Designing a minibinder for a Pseudomonas Tsi6 domain protein

The target is a Tsi6 domain-containing protein from Pseudomonas. Its site is mostly helical, with an acidic stretch, exposed hydrophobic side chains and a pair of basic residues.

Target sequence: MLLPGAEVKGLDHEECLALIECAEDAQDQLMSLLALLVSAERKRPSPNDSLISEWNDLLQLSIDLEIALPGSDVSTYEKTIAIFRSESSKLERQIGLHYKSSEDGI

Our starting binder, 76 residues long, meets this site with two helices: SKIERDIYRFLIKENAKIILALQKIKDDLNAEIDKIESEEEREEDKEKVRKPIDPIIDKLLDIVITLSILLEPAKQ

The predicted pose of the binder on its target:
Amino acid sequence: MLLPGAEVKGLDHEECLALIECAEDAQDQLMSLLALLVSAERKRPSPNDSLISEWNDLLQLSIDLEIALPGSDVSTYEKTIAIFRSESSKLERQIGLHYKSSEDGI
Amino acid sequence: SKIERDIYRFLIKENAKIILALQKIKDDLNAEIDKIESEEEREEDKEKVRKPIDPIIDKLLDIVITLSILLEPAKQ
């Protein structure tokens, strides 16, 4: 039985598709940052396995959250998007702290 | 552009699943090595088993992670 969605029951399917795309974009950003961080840490002379393990746990969480999205309601999508965005923001700070501020054409 | 995003997302998710599977295999193998208990099992003996296996798994991880990074420009 589908949850009708309280105050957002009026969302049409096109609005739901826009929400799905937003979750996809947020997930893509998070997974891209995770791949960058793991790659950079593995290339260091003495890689920190605890950091790599933490980032792999986030990668697994990202996959688990996305797998749970089909058939869920709007509230679940919005919570998941918020998680992806919050974790991405934390990782962006880690990139700046760990690997210098050398940016090549952002 | 939507087709390119769909292809990118599929490849990134498949790469992520491979990365996690390889990491689980590595962790499970090392855990089994650590659990081996015999009169002859010392850290040096465990390292003899780890030494040939860990570099292979690490090379596979490097390849798949590199593929994930290289896919980033295609998400446009």
């Amino acid at each position: 039985m589908l949850l009708p969605g309280a105050e957002v029951k009026g969302l049409d399917h096109e609005e739901c598709l826009a929400l799905i795309e937003c979750a996809e974009d947020a997930q893509d950003q998070l997974m891209s940052l995770l791949a960058l961080l793991v790659s950079a840490e593995r290339k260091r002379p003495s890689p920190n396995d605890s950091l790599i393990s933490e980032w792999n746990d986030l990668l697994q969480l990202s996959i688990d959250l996305e797998i749970a999205l089909p058939g869920s309601d709007v509230s679940t999508y919005e919570k998941t998007i918020a998680i992806f965005r919050s974790e991405s923001s934390k990782l962006e700070r880690q990139i700046g702290l760990h690997y210098k501020s050398s940016e090549d054409g952002i | 552009s939507k087709i390119e995003r769909d292809i990118y997302r599929f490849l990134i998710k498949e790469n992520a699943k491979i990365i996690l599977a390889l990491q689980k295999i590595k962790d499970d193998l090392n855990a089994e090595i650590d659990k081996i208990e015999s009169e002859e099992e010392r850290e040096e003996d465990k390292e003899k088993v780890r030494k040939p296996i860990d570099p292979i798994i690490d090379k596979l991880l490097d390849i798949v992670i590199t593929l994930s990074i290289l896919l980033e420009p295609a998400k446009q």

Every structure and binding outcome here comes from a model, and none is measured. Each design mutates the best binder so far, called the parent. Residues belong to the binder unless marked as the target's.

Design 1. Before we order E72Q/K75R, is it predicted to hurt binding? Result: No, it is predicted to help greatly. Near the end of helix 2, Glu72 only grazes target Ser32, whereas Gln72 packs against it and forms a hydrogen bond. Lys75 brushes target Gln29, and Arg75 finds no steady partner. A neutral amide may suit this acidic neighborhood better than a carboxylate, though the mutations arrive together. This becomes the parent.

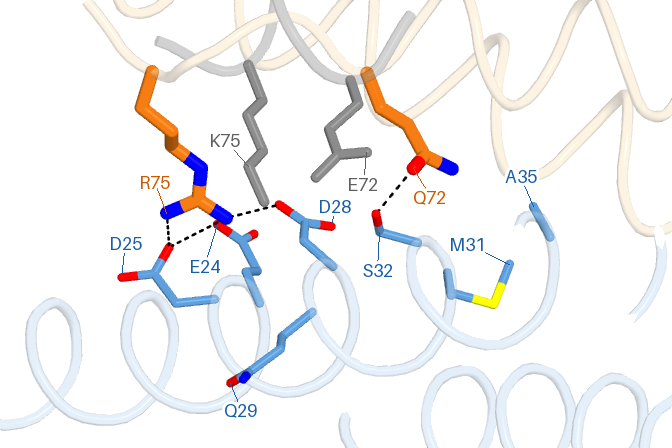
E72Q/K75R near target Asp28, Gln29 and Ser32, with old side chains gray, new ones orange and target residues blue. Throughout, dashed lines are the polar contacts of just the one model drawn; the text follows the consensus of the predictions, so the two can differ.

Design 2. How does R5F/R9K/A16I bind compared with the parent? Result: Far more weakly, by prediction. In the parent's helix 1, Arg5 forms salt bridges with target Glu24, Asp25 and Asp28. Arg9 bridges target Glu24 and Asp28 and hydrogen-bonds to target Gln27, while Ala16 rests on target Leu59. The variant cannot be placed reliably. Losing both arginines beside the acidic patch is a plausible cause, but Ile16 may contribute.

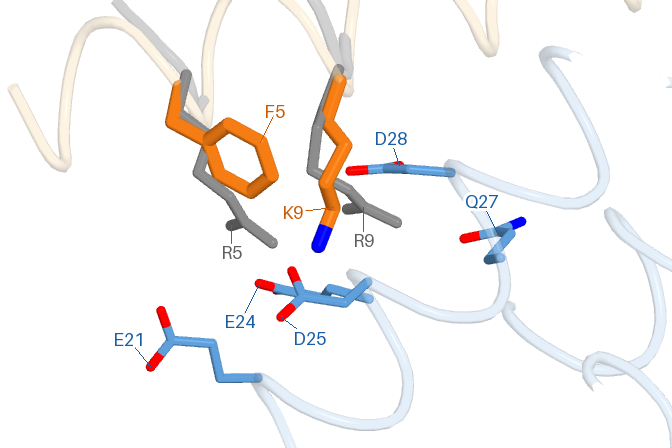
R5F and R9K near target Glu24, Asp25 and Asp28, with the variant laid onto the parent's pose.

Design 3. Does S68N/I69K make a better binder? Result: No, a far worse one is predicted. On helix 2, Ser68 just reaches target Ala35, and Ile69 lies against target Ala35 and Leu36. No dependable arrangement emerges for the variant. A charged lysine probably suits that nonpolar surface poorly.

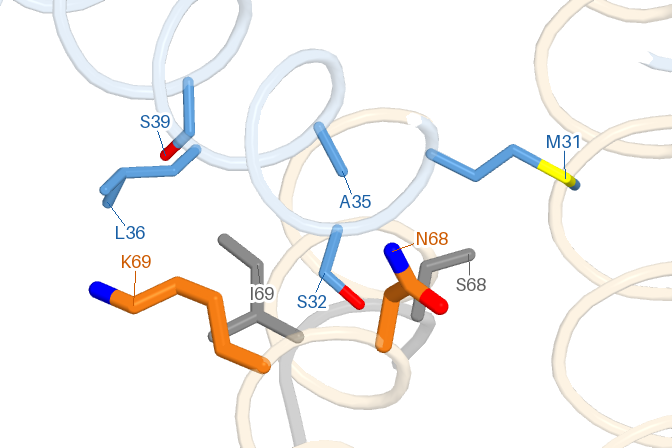
S68N/I69K near target Ala35 and Leu36.

Design 4. Is A16L/I69K expected to enhance or reduce affinity? Result: It is expected to reduce it sharply. The mutations alter Ala16, on target Leu59, and Ile69, on target Ala35 and Leu36, and the modelled complex is again uncertain. Lys69 is common to this design and the previous one, so we cannot yet judge Leu16.

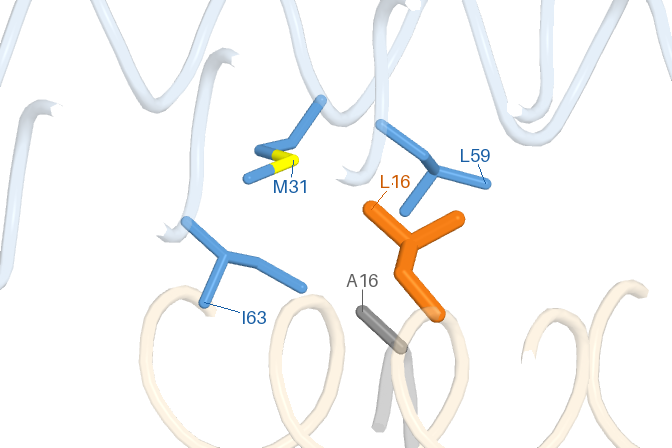
A16L near target Met31, Leu59 and Ile63.

Design 5. Would we lose predicted binding by ordering K2R/I7T/P73K? Result: No, predicted binding improves. At the start of helix 1, Lys2 has no steady partner, but Arg2 forms salt bridges with target Glu21 and Glu24. Positions 7 and 73 make no lasting contact before or after. Elsewhere, Lys13 replaces Ile12 on target Met31, Gln72 gains a hydrogen bond to the backbone of target Ser32, and Arg75 packs on target Asp28 as Arg5 releases it. The gain cannot be assigned to one mutation. All three carry forward in the new parent.

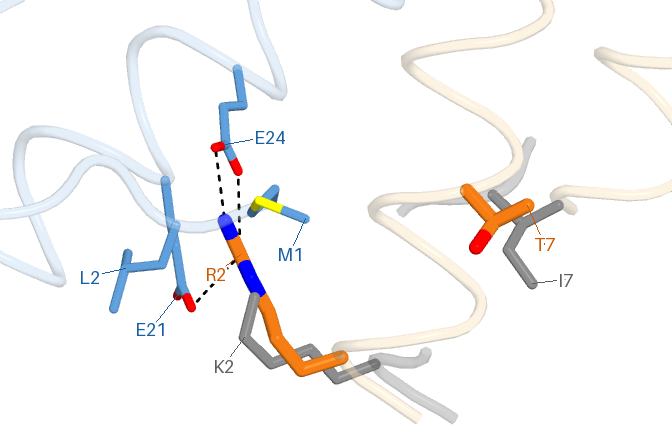
K2R and I7T near target Glu21 and Glu24.

Design 6. How does S68N/Q72E/R75K compare with the parent? Result: Its predicted binding is far weaker. Ser68 only skims target Ala35, but Gln72 hydrogen-bonds to the side chain and backbone of target Ser32, and Arg75 pairs with target Asp28. The variant has no trustworthy placement. Glutamate lacks glutamine's hydrogen-bond donor, which offers one possible explanation.

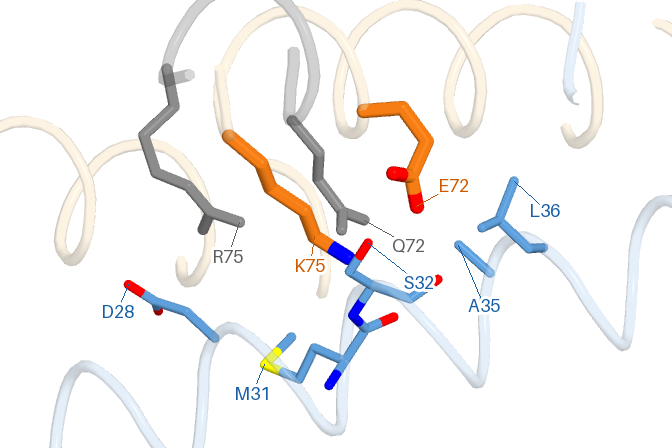
Q72E and R75K near target Asp28 and Ser32, with the variant laid onto the parent's pose.

Design 7. Does E39S/K51A improve the binder? Result: No, it is predicted to be much worse. Neither Glu39 nor Lys51, both on helix 2, steadily touches the target, yet the model cannot settle on a complex. The contacts do not explain this.

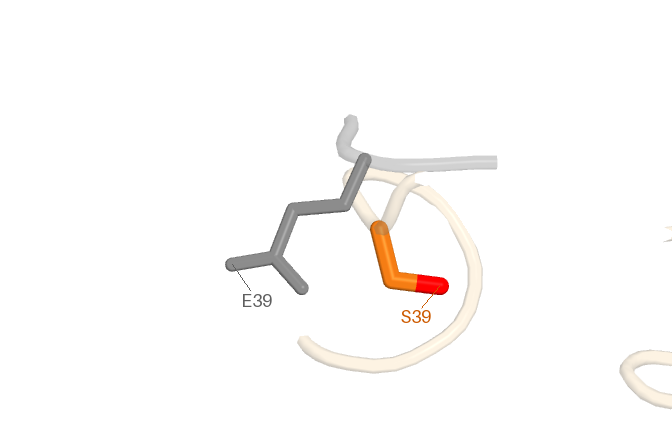
E39S, with no target residue close enough to draw.

Design 8. Should we expect A16W/K73W to raise or lower affinity? Result: We expect it to lower affinity. Trp16 keeps alanine's contact with target Leu59 and adds target Leu34 and Ala35, while position 73 still lacks a partner. However, Lys17 leaves target Ile63, Leu20 leaves target Gln60, and Gln72 loses its bond to the backbone of target Ser32. The large indole may gain its contacts by displacing its neighbors.

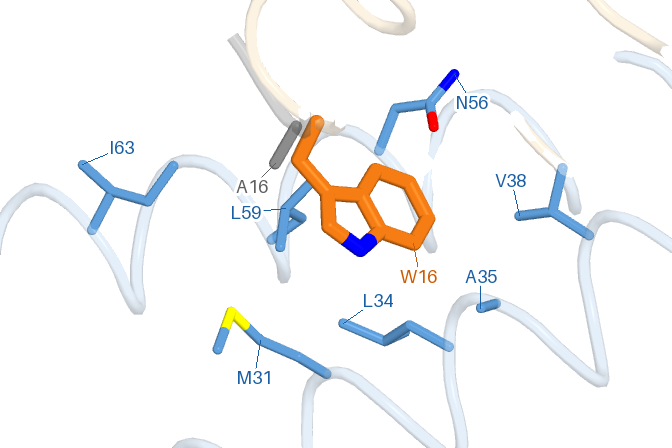
A16W among target Leu34, Ala35 and Leu59.

Design 9. If we order R5M/L20R, does predicted binding suffer? Result: Yes, severely. On helix 1, Arg5 bridges target Glu24 and Asp25, and Leu20 nestles among target Asn56, Leu59 and Gln60. The variant's position is unresolved. Removing a charge from an ion pair and adding one at a packed contact could each be costly.

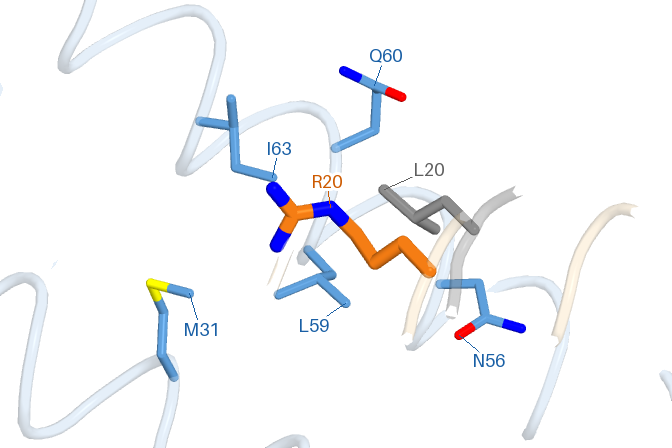
L20R near target Asn56, Leu59 and Gln60, with the variant laid onto the parent's pose.

Design 10. How does I69K/L70I/K73E bind relative to the parent? Result: Much more weakly, the model predicts. Lys69 gives up isoleucine's packing on target Ala35 and Leu36 and finds nothing in return. Positions 70 and 73 remain without steady contacts, and Gln72 loses its bond to the backbone of target Ser32. Lysine at 69 again looks the likeliest cause, though it is never tested alone.

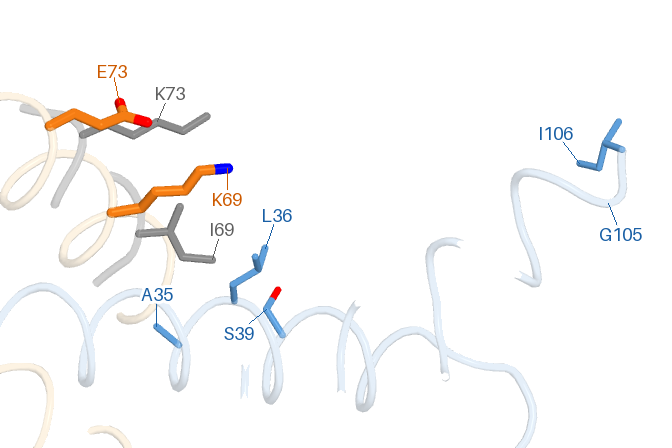
I69K and K73E near target Ala35, Leu36 and Ser39.

Design 11. Does R2Q/L20Q give us a better binder? Result: No, the prediction is far worse. Gln2 lacks the charge that pairs Arg2 with target Glu21 and Glu24, and Gln20 replaces the leucine packed on target Asn56, Leu59 and Gln60. No reliable complex results. Together with design 9, this suggests that position 20 prefers a hydrophobic side chain.

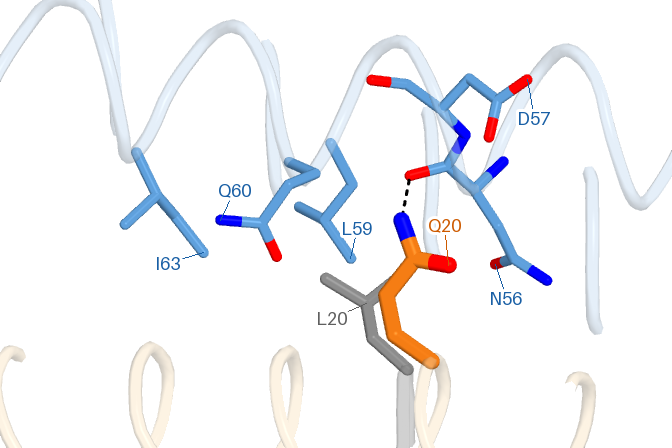
L20Q near target Asn56, Leu59 and Gln60.

Design 12. Is D6E/I12Y expected to strengthen or weaken binding? Result: It is expected to weaken it. On helix 1, Glu6 escapes the close like-charge encounter between Asp6 and target Glu24. Ile12 only grazes target Met31, whereas Tyr12 packs against and hydrogen-bonds to target Met31 and Ser32. But Gln72 loses a hydrogen bond to target Ser32, and Arg75 stops packing on target Asp28. Tyrosine may be competing with helix 2 for the same surface.

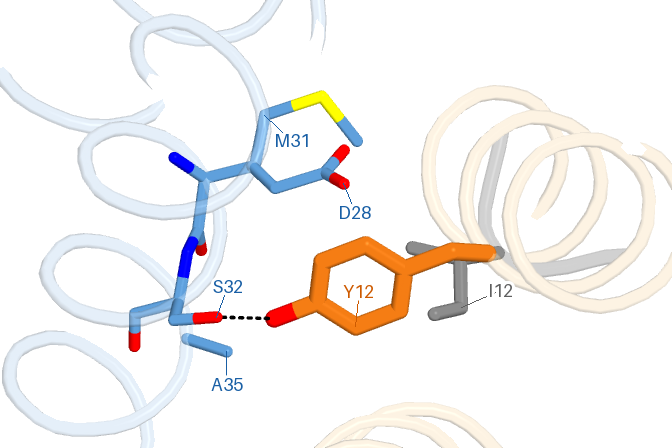
I12Y beside target Met31 and Ser32.

Design 13. Before ordering A16V/K17Y/D58E, should we expect a cost in binding? Result: Yes, predicted binding suffers. Val16 adds target Ile63 to its contact with target Leu59. Tyr17 packs on target Ile63 as lysine does, and Glu58 preserves aspartate's bonds to target Arg42. Meanwhile Lys13 leaves target Met31 and Leu20 leaves target Leu59. Valine, branched close to the backbone, may fit this helix awkwardly, but the cause is not isolated.

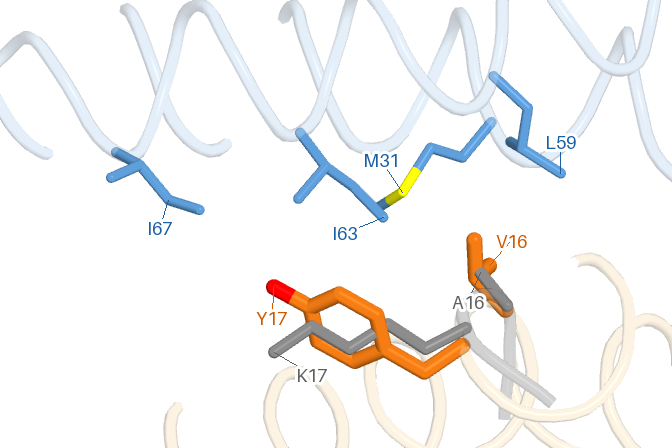
A16V and K17Y near target Leu59 and Ile63.

Design 14. How does I65D/I69R compare in binding? Result: It is predicted to bind far more weakly. On helix 2, Asp65 trades isoleucine's packing on target Ser39 for a hydrogen bond to it and a salt bridge with target Lys43. Arg69 abandons target Ala35 and Leu36 and approaches the like charge of target Lys43. Asp58 also loses target Arg42. The new polar bonds apparently cannot repay these losses.

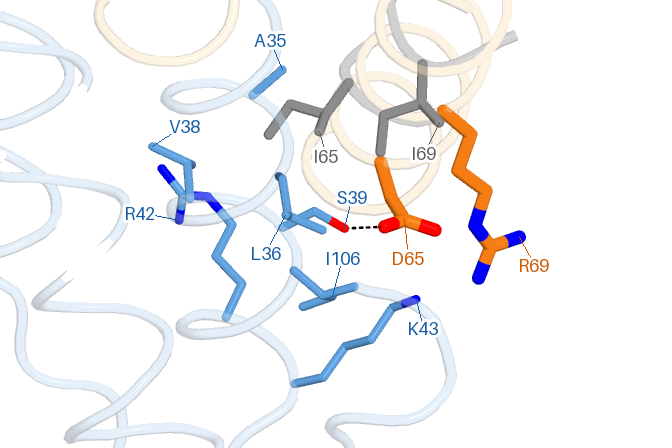
I65D/I69R near target Leu36, Ser39 and Lys43.

Design 15. Does Q72E/R75K make a better binder? Result: No, a much poorer one is predicted. Reversing design 1 changes the residues that hold target Ser32 and Asp28, and the model finds no convincing complex. The setback in design 6 therefore does not require S68N.

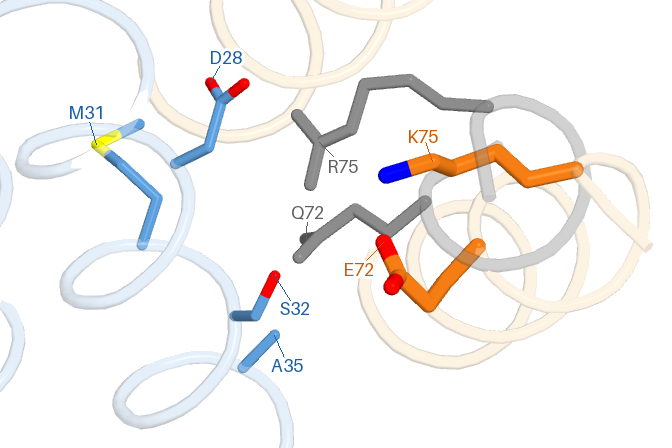
Q72E/R75K near target Asp28 and Ser32.

Design 16. Is R2K/R75K expected to enhance or reduce affinity? Result: Neither, as predicted binding is about the same. Lys75 keeps arginine's packing and salt bridge with target Asp28. Lys2 lets go of target Glu21 and Glu24, but Arg5 gains a bridge to target Asp28 and Arg9 one to target Glu24, perhaps compensating. Since lysine is tolerated at 75, position 72 probably drives designs 1 and 15. We keep the parent.

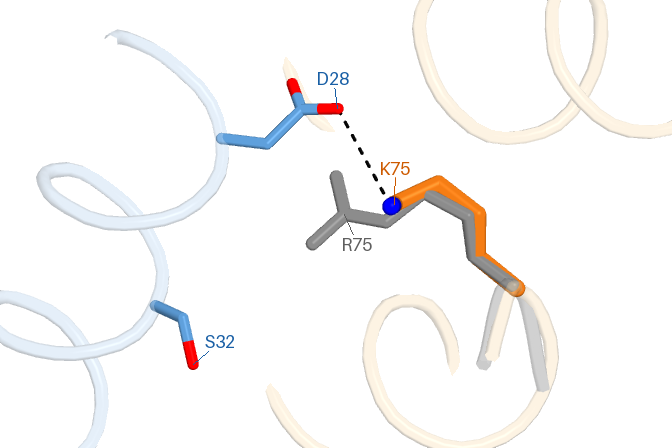
R75K near target Asp28 and Ser32.

Design 17. Would ordering F10Y/L61F/L70R cost us predicted binding? Result: Yes, a great deal. Phe61 packs on target Arg42 as leucine does, and positions 10 and 70 have no steady target contact either way. Asp58 loses its backbone hydrogen bond with target Arg42, and Lys13 and Lys17 slip off target Met31 and Ile63. The ring may disturb the fit, but these changes only partly explain so large a drop.

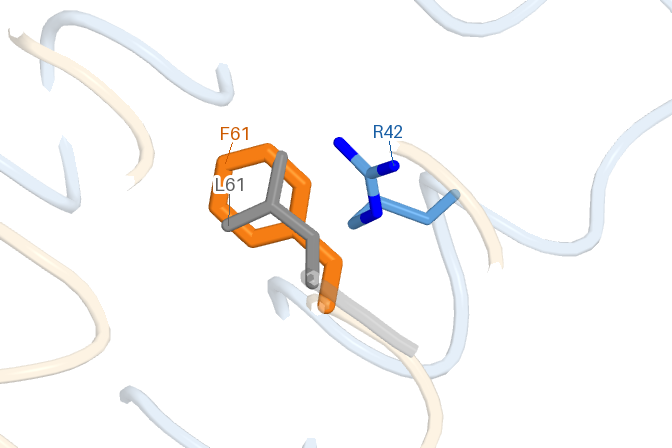
L61F beside target Arg42.

Design 18. How does A16L/D45L bind compared with the parent? Result: More tightly, by prediction. Leu16 spans target Met31 and Leu59, where alanine reaches only the latter. Position 45, on helix 2, has no steady contact before or after. The binder shifts: Ile12 packs on target Met31, Asp54 engages target Arg42, and Arg9 bridges target Glu24, while Arg5 loses its salt bridges. Leucine plausibly fills the hydrophobic gap without tryptophan's bulk, and its showing in design 4 probably reflects Lys69. Leu45 may also contribute, and both carry forward.

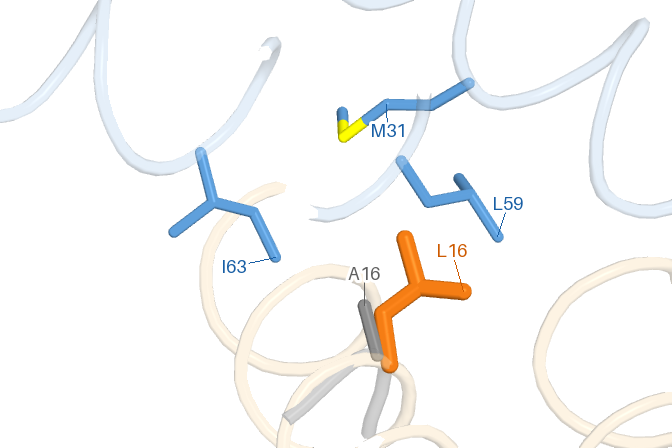
A16L between target Met31 and Leu59.

Design 18 is the best overall, with a confidently modelled interface and predicted binding far better than the start. It carries K2R/I7T/A16L/D45L/E72Q/P73K/K75R: SRIERDTYRFLIKENLKIILALQKIKDDLNAEIDKIESEEEREELKEKVRKPIDPIIDKLLDIVITLSILLQKARQ

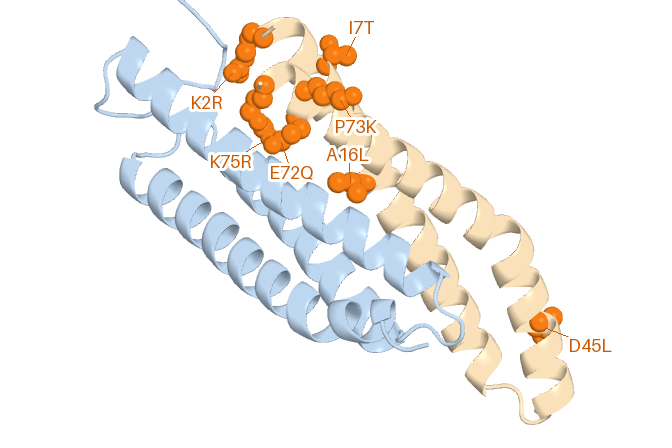
The final complex, with the target pale blue, the binder pale orange and side chains that differ from the start as orange spheres.

So what does this target want? The predictions favor positive charge along its acidic stretch, from target Glu21 to Asp28. Arg2, Arg9 and Arg75 supply it, with some room for lysine at 2 and 75. They favor aliphatic side chains in the middle: Ile12, Leu16 and Leu20 cover target Met31 and Leu59, and in the final pose Leu61 and Ile65 cover the surface from target Ala35 to Ser39. At the edges, Asp54, Asp58 and Asp62 meet target Arg42 and Lys43, and Lys13 meets target Glu66.

The predictions also favor keeping Ile69 and Gln72, although that evidence predates the final shift, after which neither makes a steady contact. They disfavor glutamate at 72, charged or polar replacements at 20, 65 and 69, and large rings at 12, 16 and 61, with the caution that each is tested alongside other mutations. New contacts appear to help only when the surrounding interface can accommodate them.